Target, an HTH marR-type domain-containing protein: MTIPRFDELIHPSTRLTLVSTLAAVEWAEFAALRDRLEMSDSALSKQLSTLEEAGYVLSERRSNGRRRTVRVRLTDDGRAAFDGHVAALQAILEAARAPISVDD

Starting nanobody, numbered sequentially along its chain: QVQLVESGGGLVQAGGSLRLSCAVSGRTSGTIIIGWFRQAPGKEREFVATIIEPIGMILYADSVKGRFTISRDTAKNMVFLQMNSLKIEDTALYYCAVLREIPGPSPDDFPLEFYWGQGTQVTVSS

Backbone model:
Amino acid sequence: MTIPRFDELIHPSTRLTLVSTLAAVEWAEFAALRDRLEMSDSALSKQLSTLEEAGYVLSERRSNGRRRTVRVRLTDDGRAAFDGHVAALQAILEAARAPISVDD
Amino acid sequence: QVQLVESGGGLVQAGGSLRLSCAVSGRTSGTIIIGWFRQAPGKEREFVATIIEPIGMILYADSVKGRFTISRDTAKNMVFLQMNSLKIEDTALYYCAVLREIPGPSPDDFPLEFYWGQGTQVTVSS
Repeated sequence: MTIPRFDELIHPSTRLTLVSTLAAVEWAEFAALRDRLEMSDSALSKQLSTLEEAGYVLSERRSNGRRRTVRVRLTDDGRAAFDGHVAALQAILEAARAPISVDD
Repeated sequence: QVQLVESGGGLVQAGGSLRLSCAVSGRTSGTIIIGWFRQAPGKEREFVATIIEPIGMILYADSVKGRFTISRDTAKNMVFLQMNSLKIEDTALYYCAVLREIPGPSPDDFPLEFYWGQGTQVTVSS
């Protein structure tokens, strides 16, 4: 059972999308993530740095012969934060009362 | 401002199907959630089916899982609810709704605001 916790770091649409993408895989290559999200190298690096400072993602350098690559994963803390944020959005939905013509 | 117009409601026999449509217009930037709520006479409004827009995640109320399907046509700015295997208990006024993140007075404050349509009536008969 996931305890709802609205996470202001994950809430912005760019970081929500990035974290959601990482939650669907074990590891993502930096280049693949950049291309999927249609971001520049610098924009993606900045977003990942923000998440890494919070302890939500981890970057790992890899060597595969002649190339160095970076792969990225969601940490256990990052996964818990994502799940908690989704649960918080769901709680908002379940608490919503329409302001339109309610006789209650 | 966001404007939401529902259509597709009506009278249908139990076990039947209906498809609801919602046309979305106006200021839609910052949309976090779009979807459907319902309110039966004498009851509180309840969540039915929604999409978390930035990530495409779909959430259903337990009472409709397996029977209702939400979908989105972003090119036409429409959201749909396919309702199958309708039960008398599904009788309600169905509202399209949007939850938007609104620029707040502080750069660290992103208030959330719901926008609602007028609703479309679904009546399920035995």

All structures and outcomes here are computed, with each mutant judged by a score for its modelled interface rather than by experiment.

## I52R+L59Y

What do I52R+L59Y, both in CDR2, do to the starting design? They are predicted to weaken binding greatly, so the start remains the template, the best design so far. I52 lies against target L89, and L59 grazes target Q90 and L93, but the mutant cannot be placed reliably. A charge beside leucine may be unfavorable, though neither mutation is tested alone.

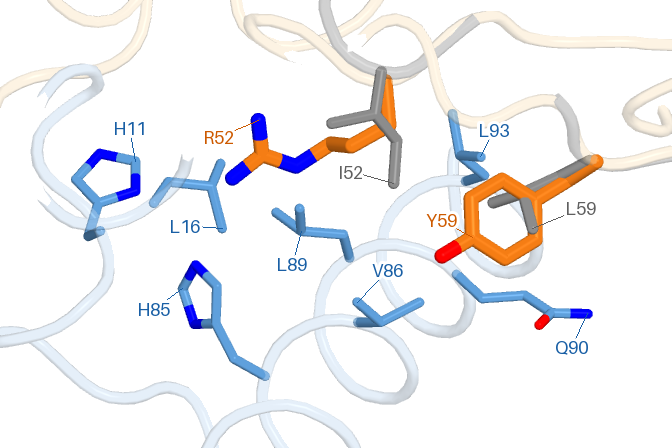
I52R+L59Y on the template's pose near target L89, Q90 and L93, with old side chains gray, new ones orange and target residues blue. These views use one predicted model apiece and draw its polar contacts as dashes; the text counts only contacts that most of the models share.

## T50Y+L112N

How does T50Y in CDR2 fare alongside L112N in CDR3? The pair is inferior by the score. In the template, T50 meets target L93 and L112 meets target F6; the mutant's position is uncertain. Tyrosine could crowd the first contact, or polar asparagine could spoil the second.

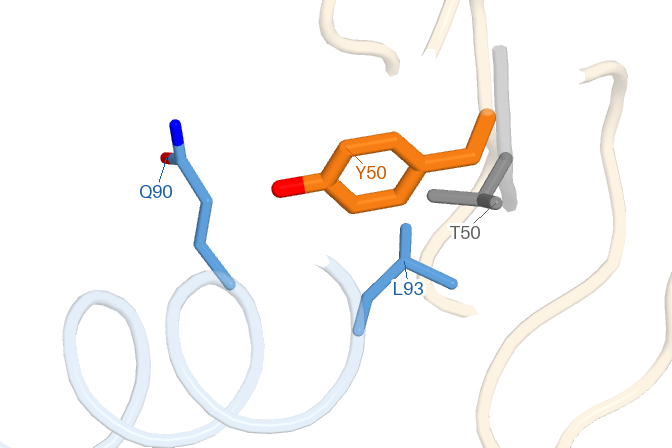
T50Y with target Q90 and L93.

## I32K

What follows from I32K in CDR1? Predicted binding is essentially unchanged, and the template stays. Lysine gives up isoleucine's contacts with target H11 and L89, and binder P54 leaves target L16. Meanwhile, binder T31 settles against target H11 and hydrogen-bonds to the backbone of H11 and S13, perhaps offsetting those losses.

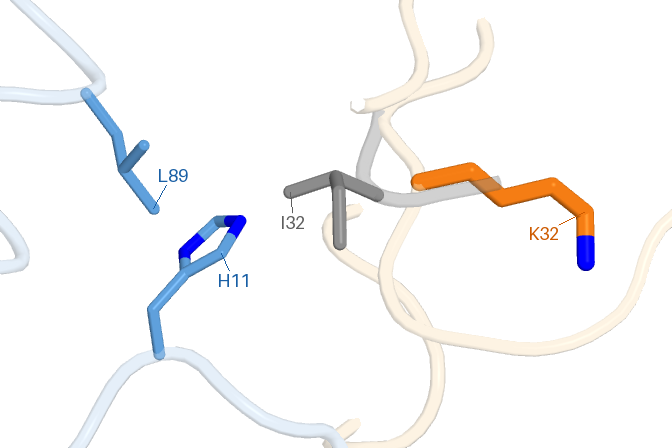
I32K with target H11 and L89.

## I55Y

What is the effect of I55Y in CDR2? It is predicted to weaken binding sharply. I55 nestles among target L16, S20 and F82, whereas the mutant has no dependable placement. This largely nonpolar patch may lack room for a tyrosine ring.

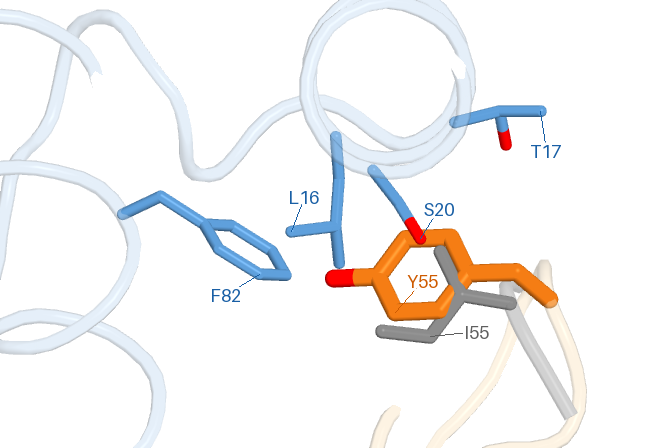
I55Y on the template's pose, with target L16, T17, S20 and F82.

## E101Y

How does CDR3 respond to E101Y? By the score, this mutant is inferior. E101 only brushes target H11, yet with tyrosine the modelled complex becomes uncertain. So light a contact explains little, although lost charge or added bulk could matter.

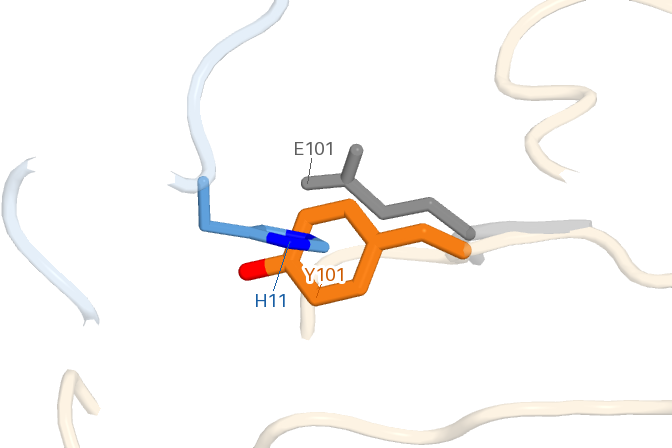
E101Y with target H11.

## I33L

Does moving a methyl branch in CDR1, through I33L, matter? It is predicted to strengthen binding, and this mutant becomes the template. Both side chains rest against target L93. Elsewhere, binder E101 closes in on target H11, while binder L112 loses target F6. Leucine's shape may seat the nanobody better while preserving the hydrophobic contact.

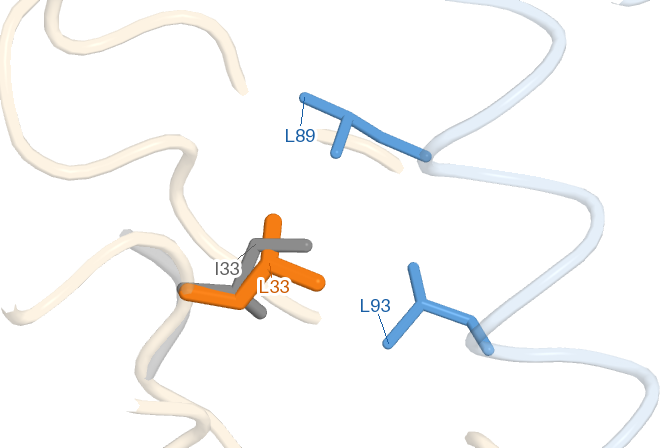
I33L with target L89 and L93.

## I55T+E101H

What happens with I55T+E101H, in CDR2 and CDR3? The mutant is far inferior to the new template by the score, and its orientation is unresolved. Threonine brings a smaller, polar group to the position facing target L16, S20 and F82. Histidine replaces a glutamate that now hydrogen-bonds to target H11. Either could be responsible.

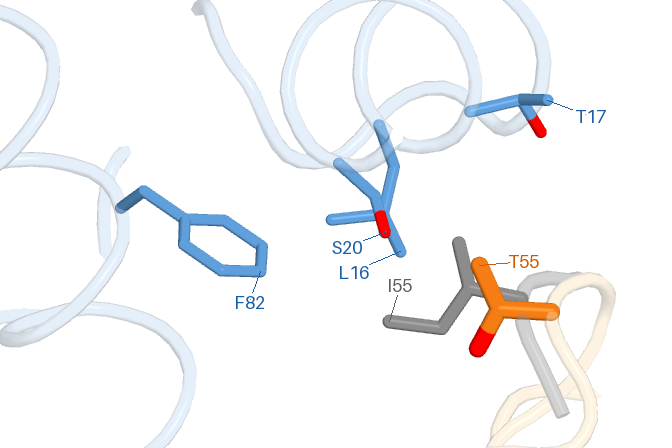
I55T on the template's pose, with target L16, T17, S20 and F82.

## I55Y+E101N

And I55Y+E101N at the same positions? Predicted binding weakens greatly. No trustworthy arrangement emerges to replace the contacts of I55 with target L16, S20 and F82, or of E101 with target H11. I55Y alone is costly in the starting design, but the share due to asparagine is unknown.

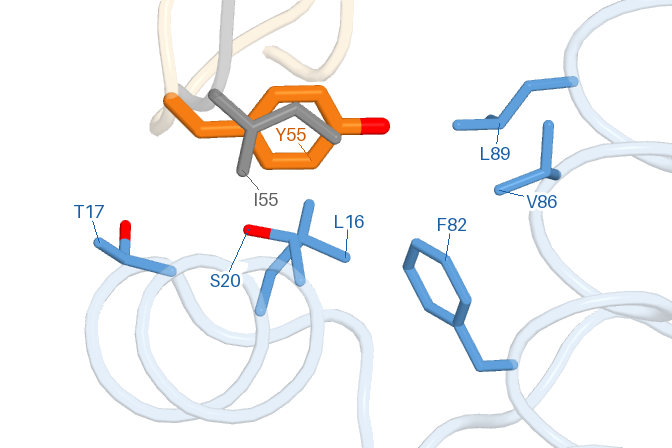
I55Y with target L16, S20, F82 and their neighbors.

## E101Q

What comes of E101Q, which exchanges the CDR3 acid for an amide? The result is far inferior by the score. Glutamine still touches and hydrogen-bonds to target H11, so the contacts do not explain the drop. A role for the negative charge is plausible, since every replacement tried here removes it and appears in an inferior mutant.

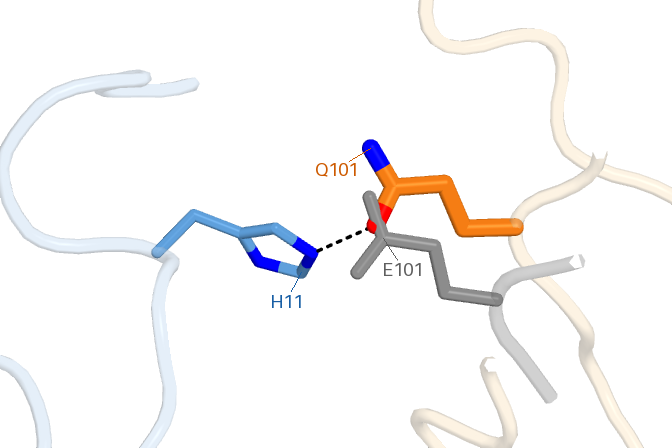
E101Q with target H11.

## L99I

How does L99I in CDR3 compare with the template? It is predicted to weaken binding. A glancing contact with target I92 becomes one with L93, binder F114 loses target I92, and binder I52 gains target V86. Branching closer to the backbone may disturb how CDR3 sits on this helix.

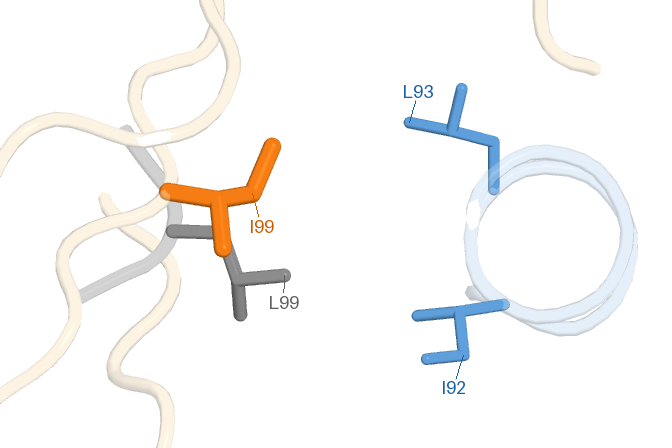
L99I with target I92 and L93.

## L59H

What does L59H do in CDR2? The score rates it inferior. Leucine lies against target Q90, but histidine meets target F82 and V86 as the nanobody shifts. Binder L33, F37 and F47 gain contacts, while binder I32, F37 and E44 lose target H11, A96 and R97, respectively. The new seating apparently fails to repay those losses.

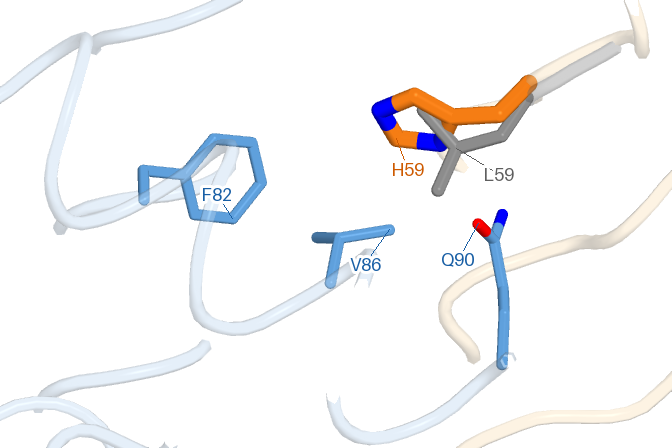
L59H with target F82, V86 and Q90, the old binder overlaid on the new pose.

## I32T+F110L

What results from I32T in CDR1 together with F110L in CDR3? The pair is predicted to strengthen binding greatly and is carried into the template. T32 relinquishes isoleucine's contacts with target H11 and L89, and position 110 trades target E8 for a light touch on H11. Binder T31 gains contact with target H11 and hydrogen bonds to the backbone of H11 and S13, while binder P54 loses target L16.

The same changes at T31 and P54 accompany I32K without benefit, so they cannot alone explain the gain, and neither mutation can be credited separately.

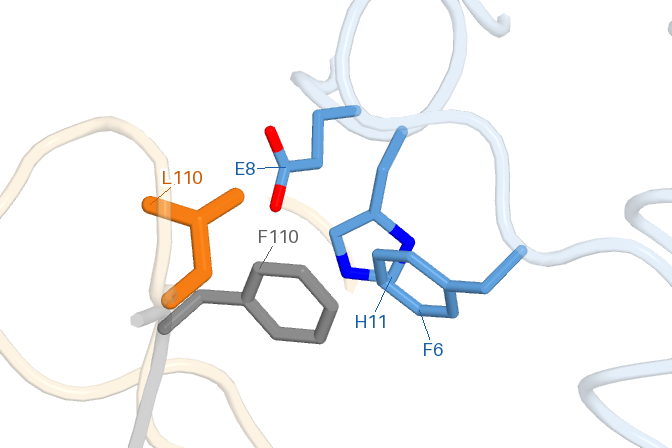
F110L with target F6, E8 and H11.

## I55L+F114M

How do the hydrophobic exchanges I55L+F114M, in CDR2 and CDR3, turn out? They are far inferior by the score. In the template, I55 fits among target L16, T17, S20 and F82, and F114 covers target I92, L93 and A96. The mutant has no reliable fit, suggesting that shape matters as well as hydrophobicity at one or both sites.

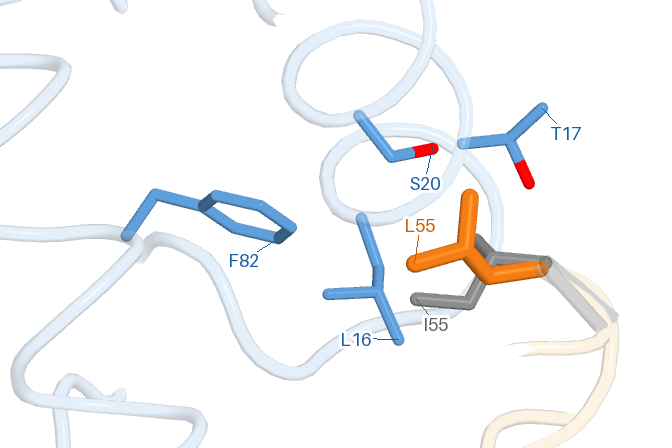
I55L on the template's pose, with target L16, T17, S20 and F82.

## P54H

What if CDR2 takes P54H? Binding is predicted to weaken. Histidine keeps proline's contact with target S13, but binder T31 loses target L16. Proline restricts the backbone, and that restraint may help shape the loop.

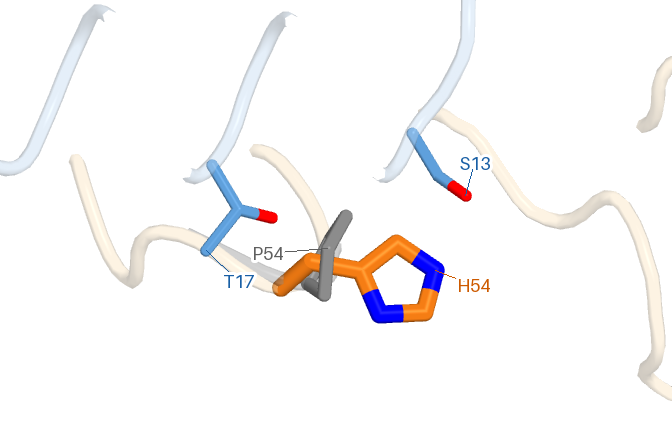
P54H with target S13 and T17.

## P54T

What about P54T at that same site? This mutant is also inferior by the score, although threonine retains target S13 and adds L16. The contacts do not account for the decline, but both replacements fit a preference for proline's rigidity.

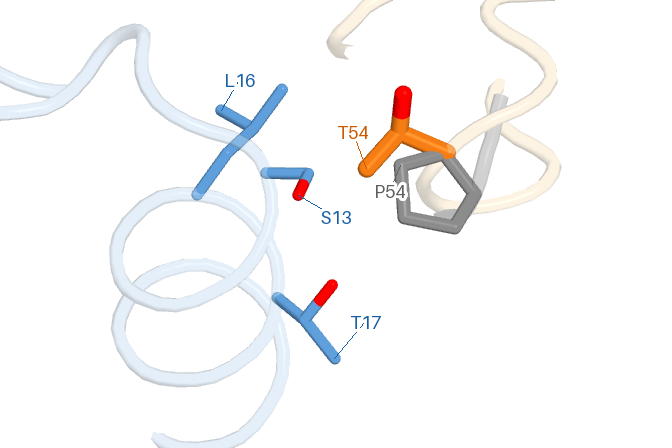
P54T with target S13, L16 and T17.

## Y115W

Does Y115W, at the end of CDR3, make a difference? The score is about level, and the mutation is not kept. Neither ring makes lasting contact with the target, which probably explains the indifference.

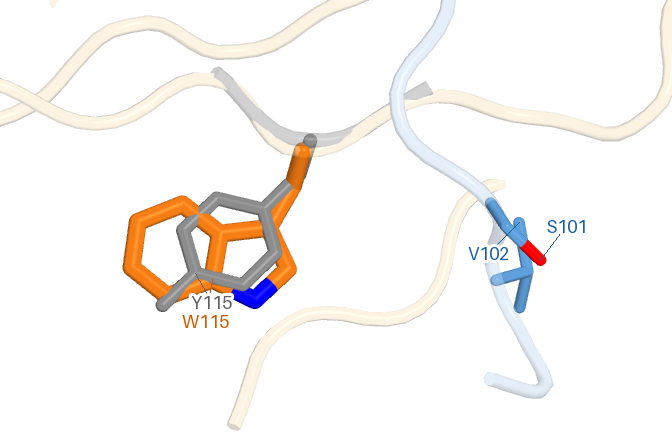
Y115W with target S101 and V102.

## L33H

Where does L33H in CDR1 lead? It is predicted to weaken binding severely. Leucine touches target L89 and L93, whereas histidine finds no stable partner. The nanobody shifts, bringing its L59 onto those leucines, separating its T31 from target H11 and S13, and placing its D62 near the like-charged target E94. A polar ring seems poorly suited to this hydrophobic surface.

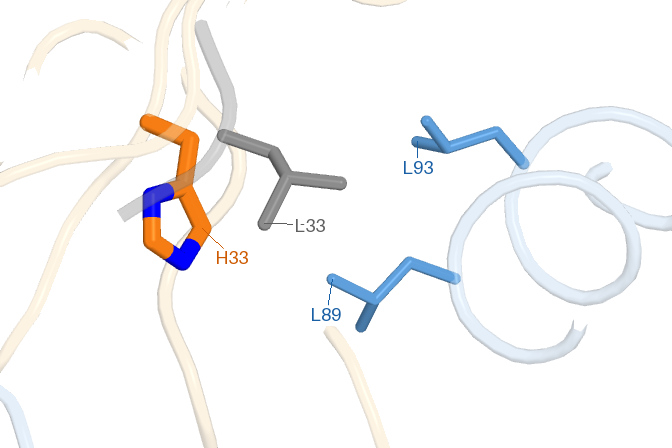
L33H with target L89 and L93.

## T31S

What does removing a methyl group through T31S do in CDR1? It leaves the mutant far inferior by the score. Threonine hydrogen-bonds to the backbone of target H11 and S13 and leans on H11 and L16. Serine holds none of these contacts despite keeping a hydroxyl, so the methyl may both pack and help orient the residue.

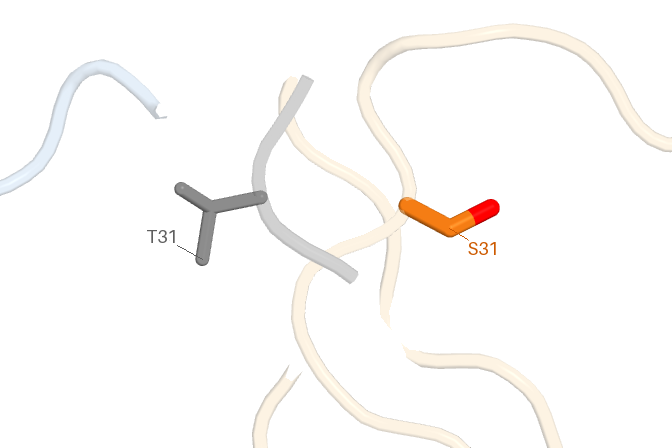
T31S, with the old binder overlaid on the new pose and no target residue near enough to draw.

## The resulting design

The best design overall carries I32T+I33L+F110L. It has a confidently modelled interface and is far superior to the start by the score.

Final sequence: QVQLVESGGGLVQAGGSLRLSCAVSGRTSGTTLIGWFRQAPGKEREFVATIIEPIGMILYADSVKGRFTISRDTAKNMVFLQMNSLKIEDTALYYCAVLREIPGPSPDDLPLEFYWGQGTQVTVSS

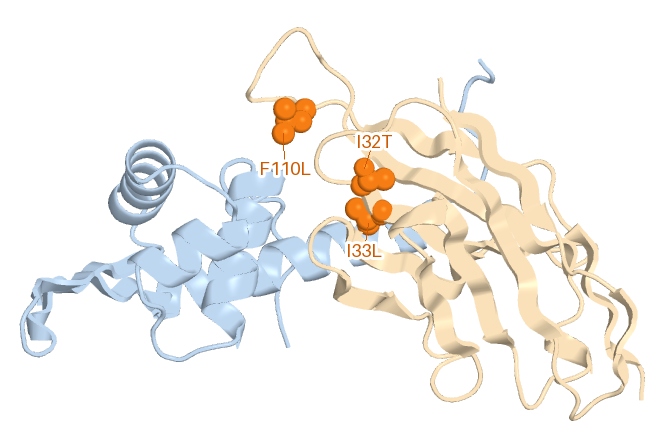
The final complex, with the target pale blue, the binder pale orange and the side chains changed by I32T+I33L+F110L as orange spheres.

## What this target wants

The predictions favor hydrophobic cover for the target helix around L89, I92, L93 and A96. Binder L33, T50 and F114, with framework F37 and F47, converge on target L93. At position 33, leucine is preferred to isoleucine and strongly preferred to histidine.

Around target H11, S13 and L16, they favor threonine at binder position 31 for hydrogen bonds to the backbone, proline at 54 and glutamate at 101. Isoleucine at 55 bridges target L16 and F82, although only its tyrosine replacement is tested alone. Binder T32 and L110 are supported as a pair, and leucine is the preferred residue tried at 59 and 99.

The predictions argue against a bulky ring at binder position 55, a polar ring at 33 and loss of the acid at 101. Conservative mutations need care too: T31S, L99I and E101Q are all predicted to weaken binding.